Researcher: A binder to this site on a DUF1659 domain-containing protein from Bacillaceae faces a mixed surface: greasy helical side chains, scattered charges and a strand with exposed backbone groups. The binder here is a nanobody, and both chains are numbered sequentially, without an antibody scheme.

The target is: MAQGMLKDTQMRLVFETGLNEKGEPVYKGKSFNNVKKDATIDQIYQAALAISGLCSYPLNAVERNDSLDVIA

The starting nanobody is: QVQLVESGGGVVQPGRSLRLSCAASGFIDSILYTGWYRQAPGKQRELVARIISRGGTPNYADSVKGRFTISRDNSKNTMYLQMNSLKPEDTAVYYCAAFVPISDYYMRLHWGQGTQVTVSS

Here is the predicted structure of the unmutated complex.
Amino acid sequence: MAQGMLKDTQMRLVFETGLNEKGEPVYKGKSFNNVKKDATIDQIYQAALAISGLCSYPLNAVERNDSLDVIA
Amino acid sequence: QVQLVESGGGVVQPGRSLRLSCAASGFIDSILYTGWYRQAPGKQRELVARIISRGGTPNYADSVKGRFTISRDNSKNTMYLQMNSLKPEDTAVYYCAAFVPISDYYMRLHWGQGTQVTVSS
């Protein structure tokens, strides 16, 4: 049975940065690699909250992306 | 799910006040912060005010500091935006928003439908 071995964790902050021609929100992401593998969602939220206080754009979303190696 | 319902919008003359309300229902204990955003015609949606669920100093946009106050009544699950000394530049659709965890992998703003505020002579 194959297993996933956690290789990397990335935190991605998604900011609302403008409007398209239809007046709909446009988003831009900022990615932070090498997040500690045992980081909790609360720790990621606190980091994202702190960064958002330094950014003029609204913080729309925070994503945690895990990359796994598939090993058998 | 979190549901957000705004109320309190209207048409007022410059210098007057309005209070917006945002009633939250559903999984409200999971809300990380709440806030008010506004969108004027043809403009980007901007943060007006934000308050963190665990407390702390509210954040305000520079354009509203000293005039607007965000507050929350946890017993009623309702957030308020007191808007004093209103200006024509404050004319916009005002949205209540809540930042919530969806999973261990994703958190996002959840939006209400908005309430129109018009400040004109």

Modeller: All the structures and binding outcomes here are computed, not measured. The nanobody's CDR3 pairs with the target strand at N60, V62 and R64, while CDR1 and CDR2 cover the target helix bearing D42, Y45 and L49. Each variant is built on the best design so far, the incumbent, and compared with it.

Researcher: What does Y105W do in CDR3?

Modeller: Binder Y105 pairs backbones with target R64, rests against R64 and D66, and hydrogen-bonds to D66. With tryptophan, predicted affinity falls sharply. No reliable binding arrangement emerges, perhaps because the larger ring fits poorly beside the strand.

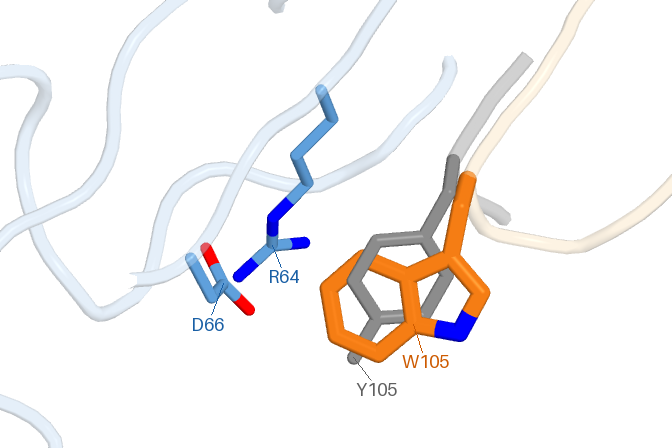
Y105W beside target R64 and D66, with the old side chain gray, the new one orange and target residues blue. Throughout, dashed lines are the polar contacts of just the one model drawn; a bond that most other predictions lack is treated as absent in the text.

Researcher: And D104W, next door?

Modeller: Binder D104 only grazes target I41 and R64. The substitution is predicted to be very harmful, leaving the nanobody's placement uncertain. Such light contacts do not explain the loss.

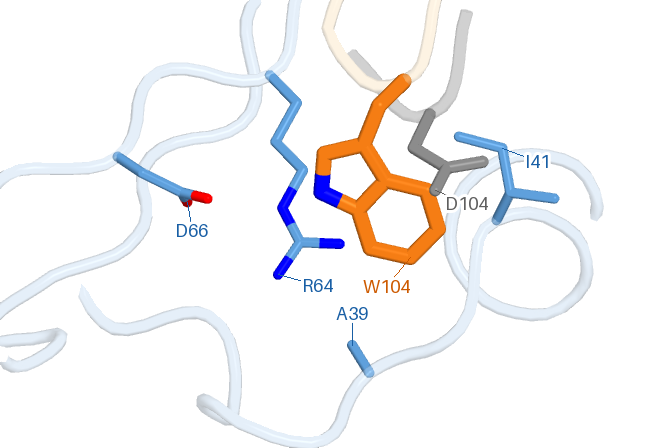
D104W with target A39, I41, R64 and D66.

Researcher: What about D104M?

Modeller: A flexible side chain replaces the same aspartate near target I41 and R64. Predicted affinity falls steeply, with no dependable complex. Since both hydrophobic replacements fare badly, the loop may need aspartate's charge or small size.

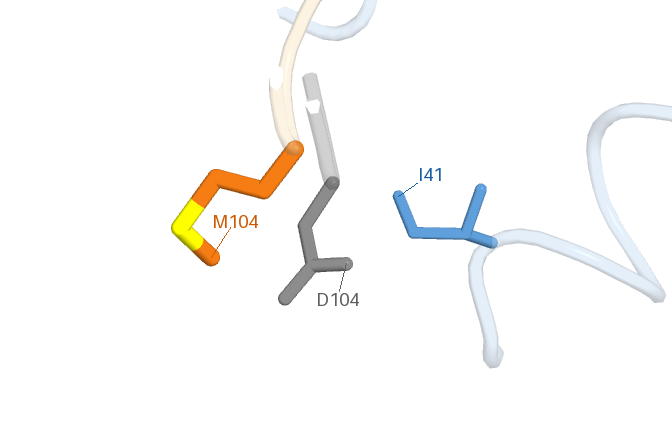
D104M near target I41.

Researcher: How does Y106I fare?

Modeller: Binder Y106 lies against A61 and E63 on the target strand. The modelled interface deteriorates. Isoleucine merely brushes target V62, suggesting that a short, branched side chain cannot cover the surface that the ring spans.

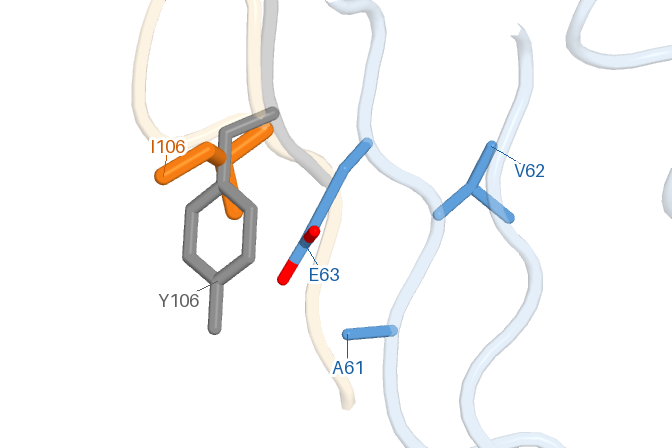
Y106I alongside target A61, V62 and E63.

Researcher: What happens with M107I?

Modeller: Binder M107 bridges helix and strand, touching target I41, Y45 and V62 and pairing backbones with V62. Isoleucine is predicted to be severely harmful. No trustworthy placement remains; branching close to the backbone may fit badly where methionine can bend.

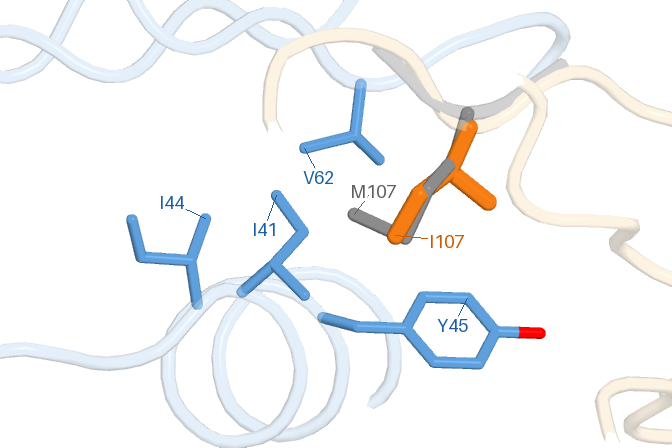
M107I among target I41, I44, Y45 and V62.

Researcher: Suppose we take Y33D+M107K+R108I.

Modeller: Besides that methionine, this replaces binder Y33, which covers target Y45 and L49 from CDR1, and binder R108, which touches target A61. The modelled interface deteriorates badly, with no convincing arrangement. Placing charges against greasy surfaces is plausibly costly, but the individual effects cannot be separated.

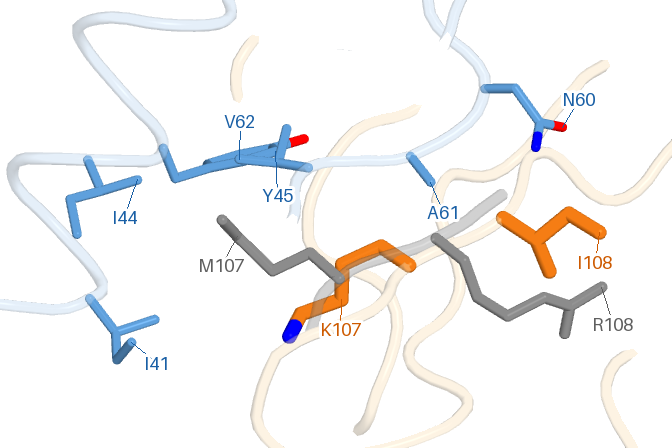
M107K+R108I from this variant, with target I41, Y45, A61 and V62.

Researcher: Back at binder position 105, what about Y105T?

Modeller: This removes the ring that meets target R64 and D66. It is predicted to be harmless, though no gain, so the start remains the incumbent. Threonine keeps the backbone bond and packing with R64, while the D66 contacts disappear and binder F99 loses touch with target A61. Threonine suits extended backbones, and the pairing probably matters more here than the ring.

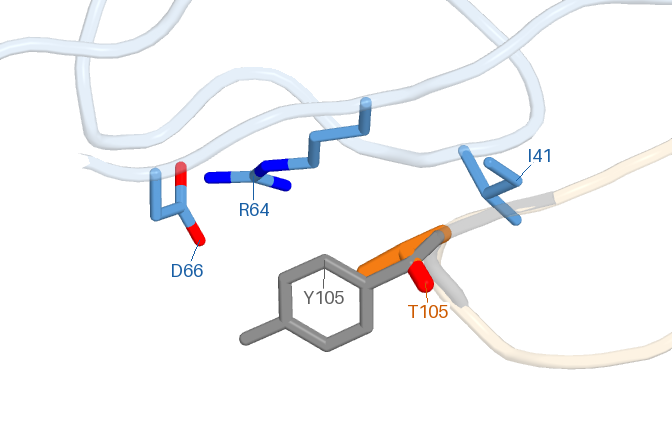
Y105T with target I41, R64 and D66.

Researcher: How about L32W+I52W+R108S?

Modeller: Binder L32 in CDR1 contacts target Y45, binder I52 in CDR2 contacts target L49, and binder R108 meets target A61. Predicted affinity falls a long way, and the complex is poorly defined. Two tryptophans may crowd the helix, although the serine could also contribute.

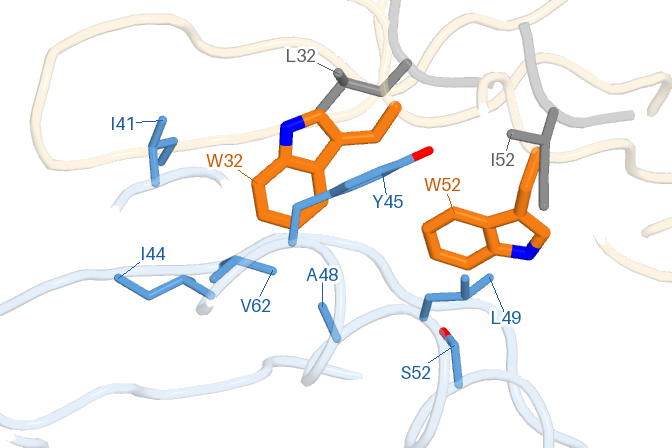
L32W+I52W from this variant, around target Y45, A48, L49 and S52.

Researcher: What does L109M do?

Modeller: Binder L109 leans on target N60 and hydrogen-bonds to it, backbone to backbone. The modelled interface improves, and this variant becomes the incumbent. Methionine makes the same contacts, so they do not explain the gain. Its unbranched chain may settle more easily against the strand.

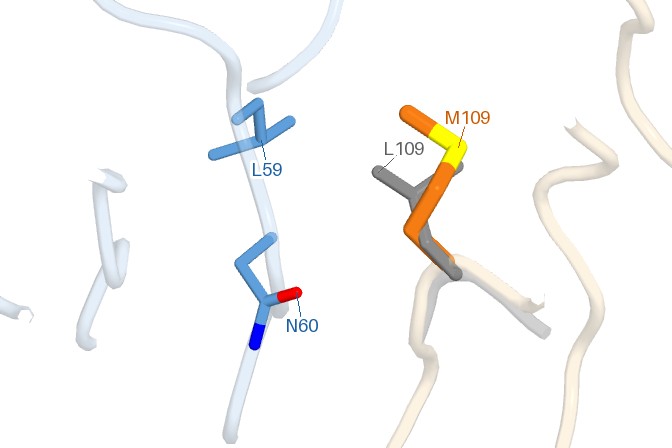
L109M beside target L59 and N60.

Researcher: On that background, what of I52F+F99L+M107F?

Modeller: Binder I52 touches target L49. Binder F99, in CDR3, spans target Y45, L59, A61 and V62, and binder M107 meets target I41, Y45 and V62. The combination is predicted to be strongly harmful. Both new phenylalanines keep their predecessors' partners, while leucine reaches only Y45. The rings may be too bulky despite making contact, but this variant isolates no cause.

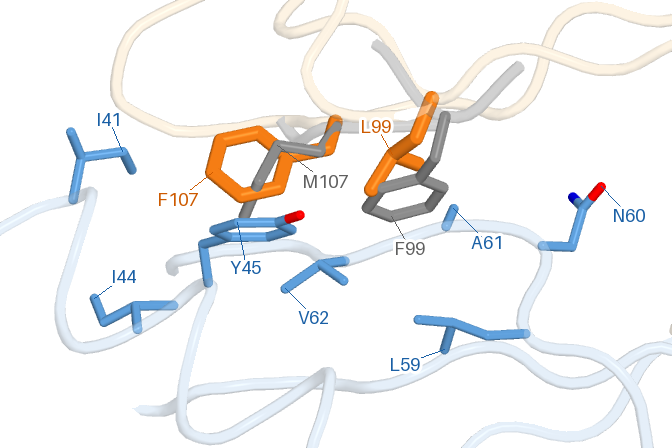
F99L+M107F from this variant, with target I41, Y45, L59, A61 and V62.

Researcher: And Y105R+Y106F+R108N?

Modeller: Binder Y105 contacts target R64 and D66, and binder Y106 contacts target A61 and E63. Binder R108 now only skims target N60 and A61. Predicted affinity falls heavily, with no credible docking. The new arginine might be repelled by target R64, though either other substitution could matter.

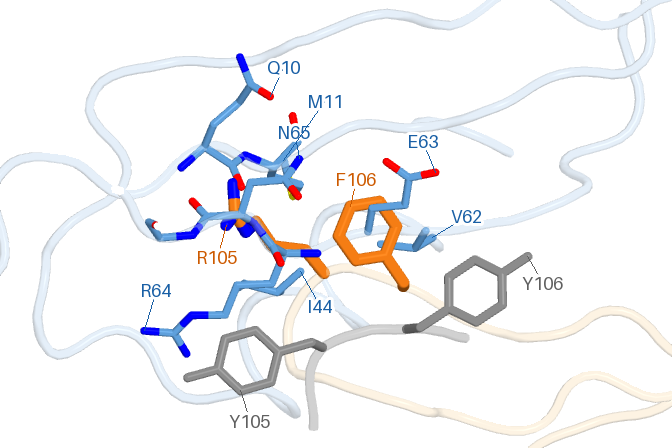
Y105R+Y106F from this variant, overlaid on the earlier design's pose near target E63, R64 and D66.

Researcher: What follows from M109Q?

Modeller: Binder M109 has the backbone bond and packing with target N60. With glutamine, the modelled interface deteriorates severely and the nanobody cannot be placed reliably. The two side chains are similar in length, and leucine also supports a complex, so this position probably needs nonpolar character.

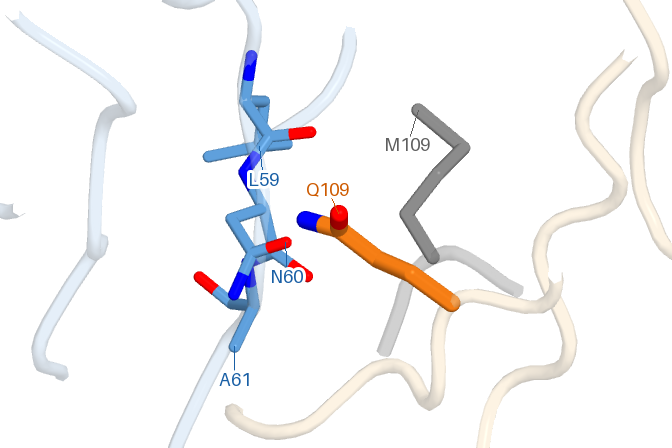
M109Q, overlaid on the earlier design's pose, with target L59, N60 and A61.

Researcher: What about F99H?

Modeller: Binder F99 sits among target Y45, L59, A61 and V62. Histidine is predicted to be very harmful. It touches only L59, also hydrogen-bonding to its backbone. Elsewhere, binder W111 gains contact with target P58, and binder M107 loses target I41. A new hydrogen bond apparently does not repay putting a polar ring in this greasy patch.

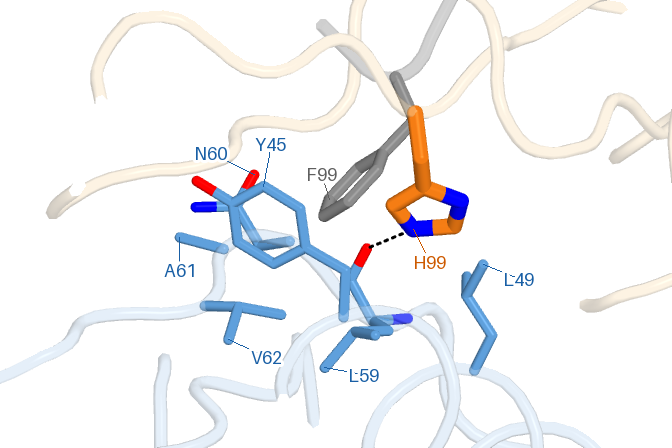
F99H amid target Y45, L59, A61 and V62.

Researcher: How does D29S+F99L+P101R compare?

Modeller: Binder D29 in CDR1 and P101 in CDR3 have no persistent target contacts, while F99 occupies that same patch. Predicted affinity rises, and all three substitutions join L109M in the incumbent. Binder S29 makes no lasting contact and L99 touches only target Y45, but binder R101 lies against target I41 and forms a salt bridge with D42. The backbone of binder L32 also gains a hydrogen bond to target Y45. Arginine's long stem and positive tip plausibly suit that greasy and acidic pair, though its contribution is not isolated.

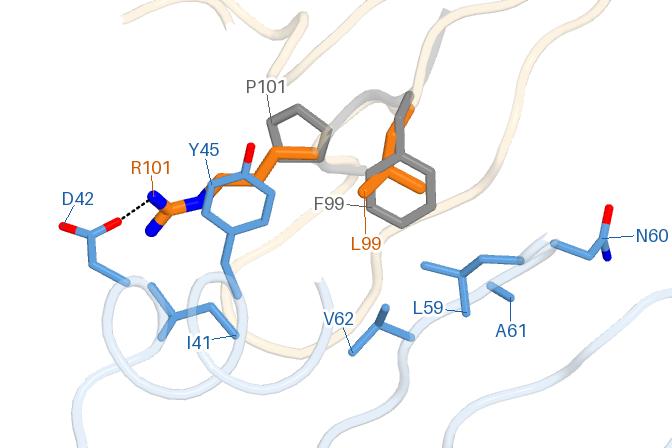
F99L+P101R from this variant, with target I41, D42, Y45 and V62.

Researcher: What if L99F restores the ring?

Modeller: Binder L99 has just target Y45 as a partner. Predicted affinity is essentially unchanged, so the incumbent keeps leucine. Phenylalanine regains target L59, A61 and V62, while binder L32 loses its bond to Y45. Either hydrophobic residue seems adequate, which points to D29S, P101R or both as the source of the preceding gain.

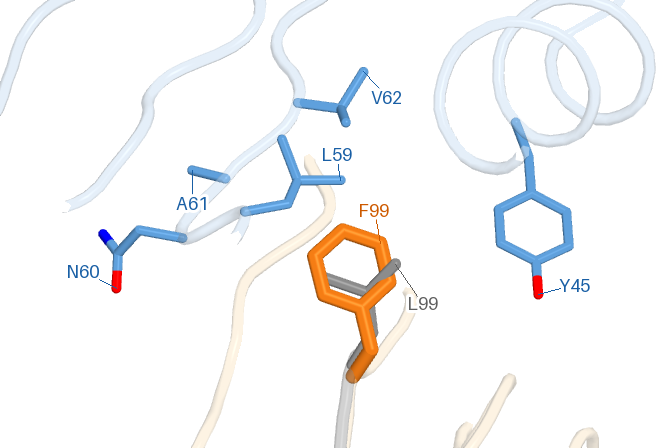
L99F with target Y45, L59, A61 and V62.

Researcher: In CDR2, what does R50M do?

Modeller: Binder R50 hydrogen-bonds to S52 on the target helix. The modelled interface deteriorates greatly. Methionine rests on target L49 instead, binder Q44 loses its packing with target G18, and binder R101 loses its salt bridge to target D42. Arginine's polar tip may help position the nanobody in a way that packing alone cannot.

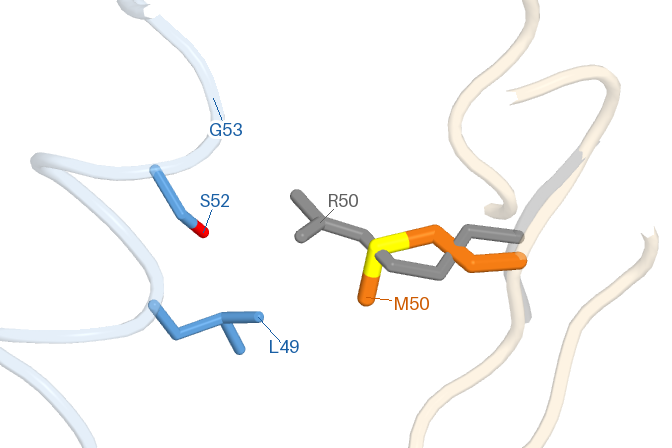
R50M next to target L49, S52 and G53.

Researcher: And I52E?

Modeller: Binder I52 makes a hydrophobic contact with target L49. Glutamate is predicted to be helpful, and enters the incumbent. It keeps that contact and adds a hydrogen bond to target Y45. Binder R50 gains packing with target L49 and a bond to its backbone, and binder Q44 trades packing against target G18 for a bond to its backbone. Binder R101 loses its salt bridge to target D42. Glutamate likely suits this spot because its carbon stem can cover leucine while its carboxylate reaches the tyrosine.

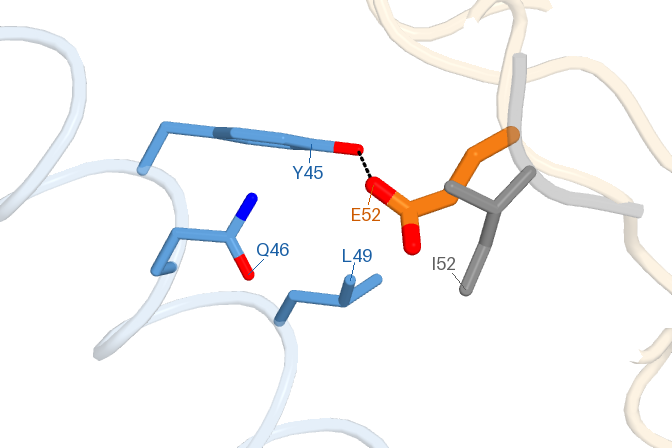
I52E beside target Y45, Q46 and L49.

Researcher: Which design ranks highest overall?

Modeller: The one carrying D29S+I52E+F99L+P101R+L109M. Its predicted affinity is far above the start's, and its interface is modelled with confidence.

Its sequence is: QVQLVESGGGVVQPGRSLRLSCAASGFISSILYTGWYRQAPGKQRELVARIESRGGTPNYADSVKGRFTISRDNSKNTMYLQMNSLKPEDTAVYYCAALVRISDYYMRMHWGQGTQVTVSS

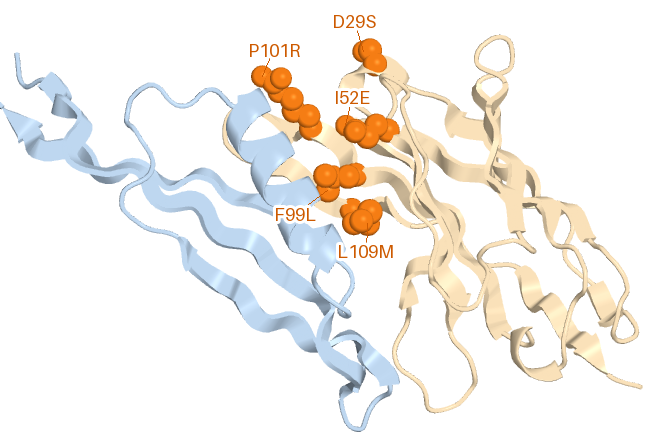
The whole final complex, with the target pale blue, the binder pale orange and side chains that differ from the start as orange spheres.

Researcher: What does this target want from a binder?

Modeller: The predictions favor backbone pairing from binder positions 105, 107 and 109 to target R64, V62 and N60. Along that CDR3 stretch they prefer aspartate at 104, tyrosine or threonine at 105, tyrosine at 106, and methionine at 107 and 109.

Against the helix, they favor covering target Y45 and L49 with binder L32, Y33 and leucine or phenylalanine at 99, bordered by long side chains that both pack and hydrogen-bond, binder R50 and E52. The top model also sets binder R101 against target I41, with salt bridges from binder R54 to target D42 and from framework R45 to target E16.

In the binder, they argue against large hydrophobic residues at 104, tryptophan at 105, isoleucine at 106 or 107, polar replacements at 99 or 109, and losing the polar tip at 50. Aromatic bulk at 32, 52 or 107 and charge at 33 or 107 also look unfavorable, though only on the evidence of combined substitutions.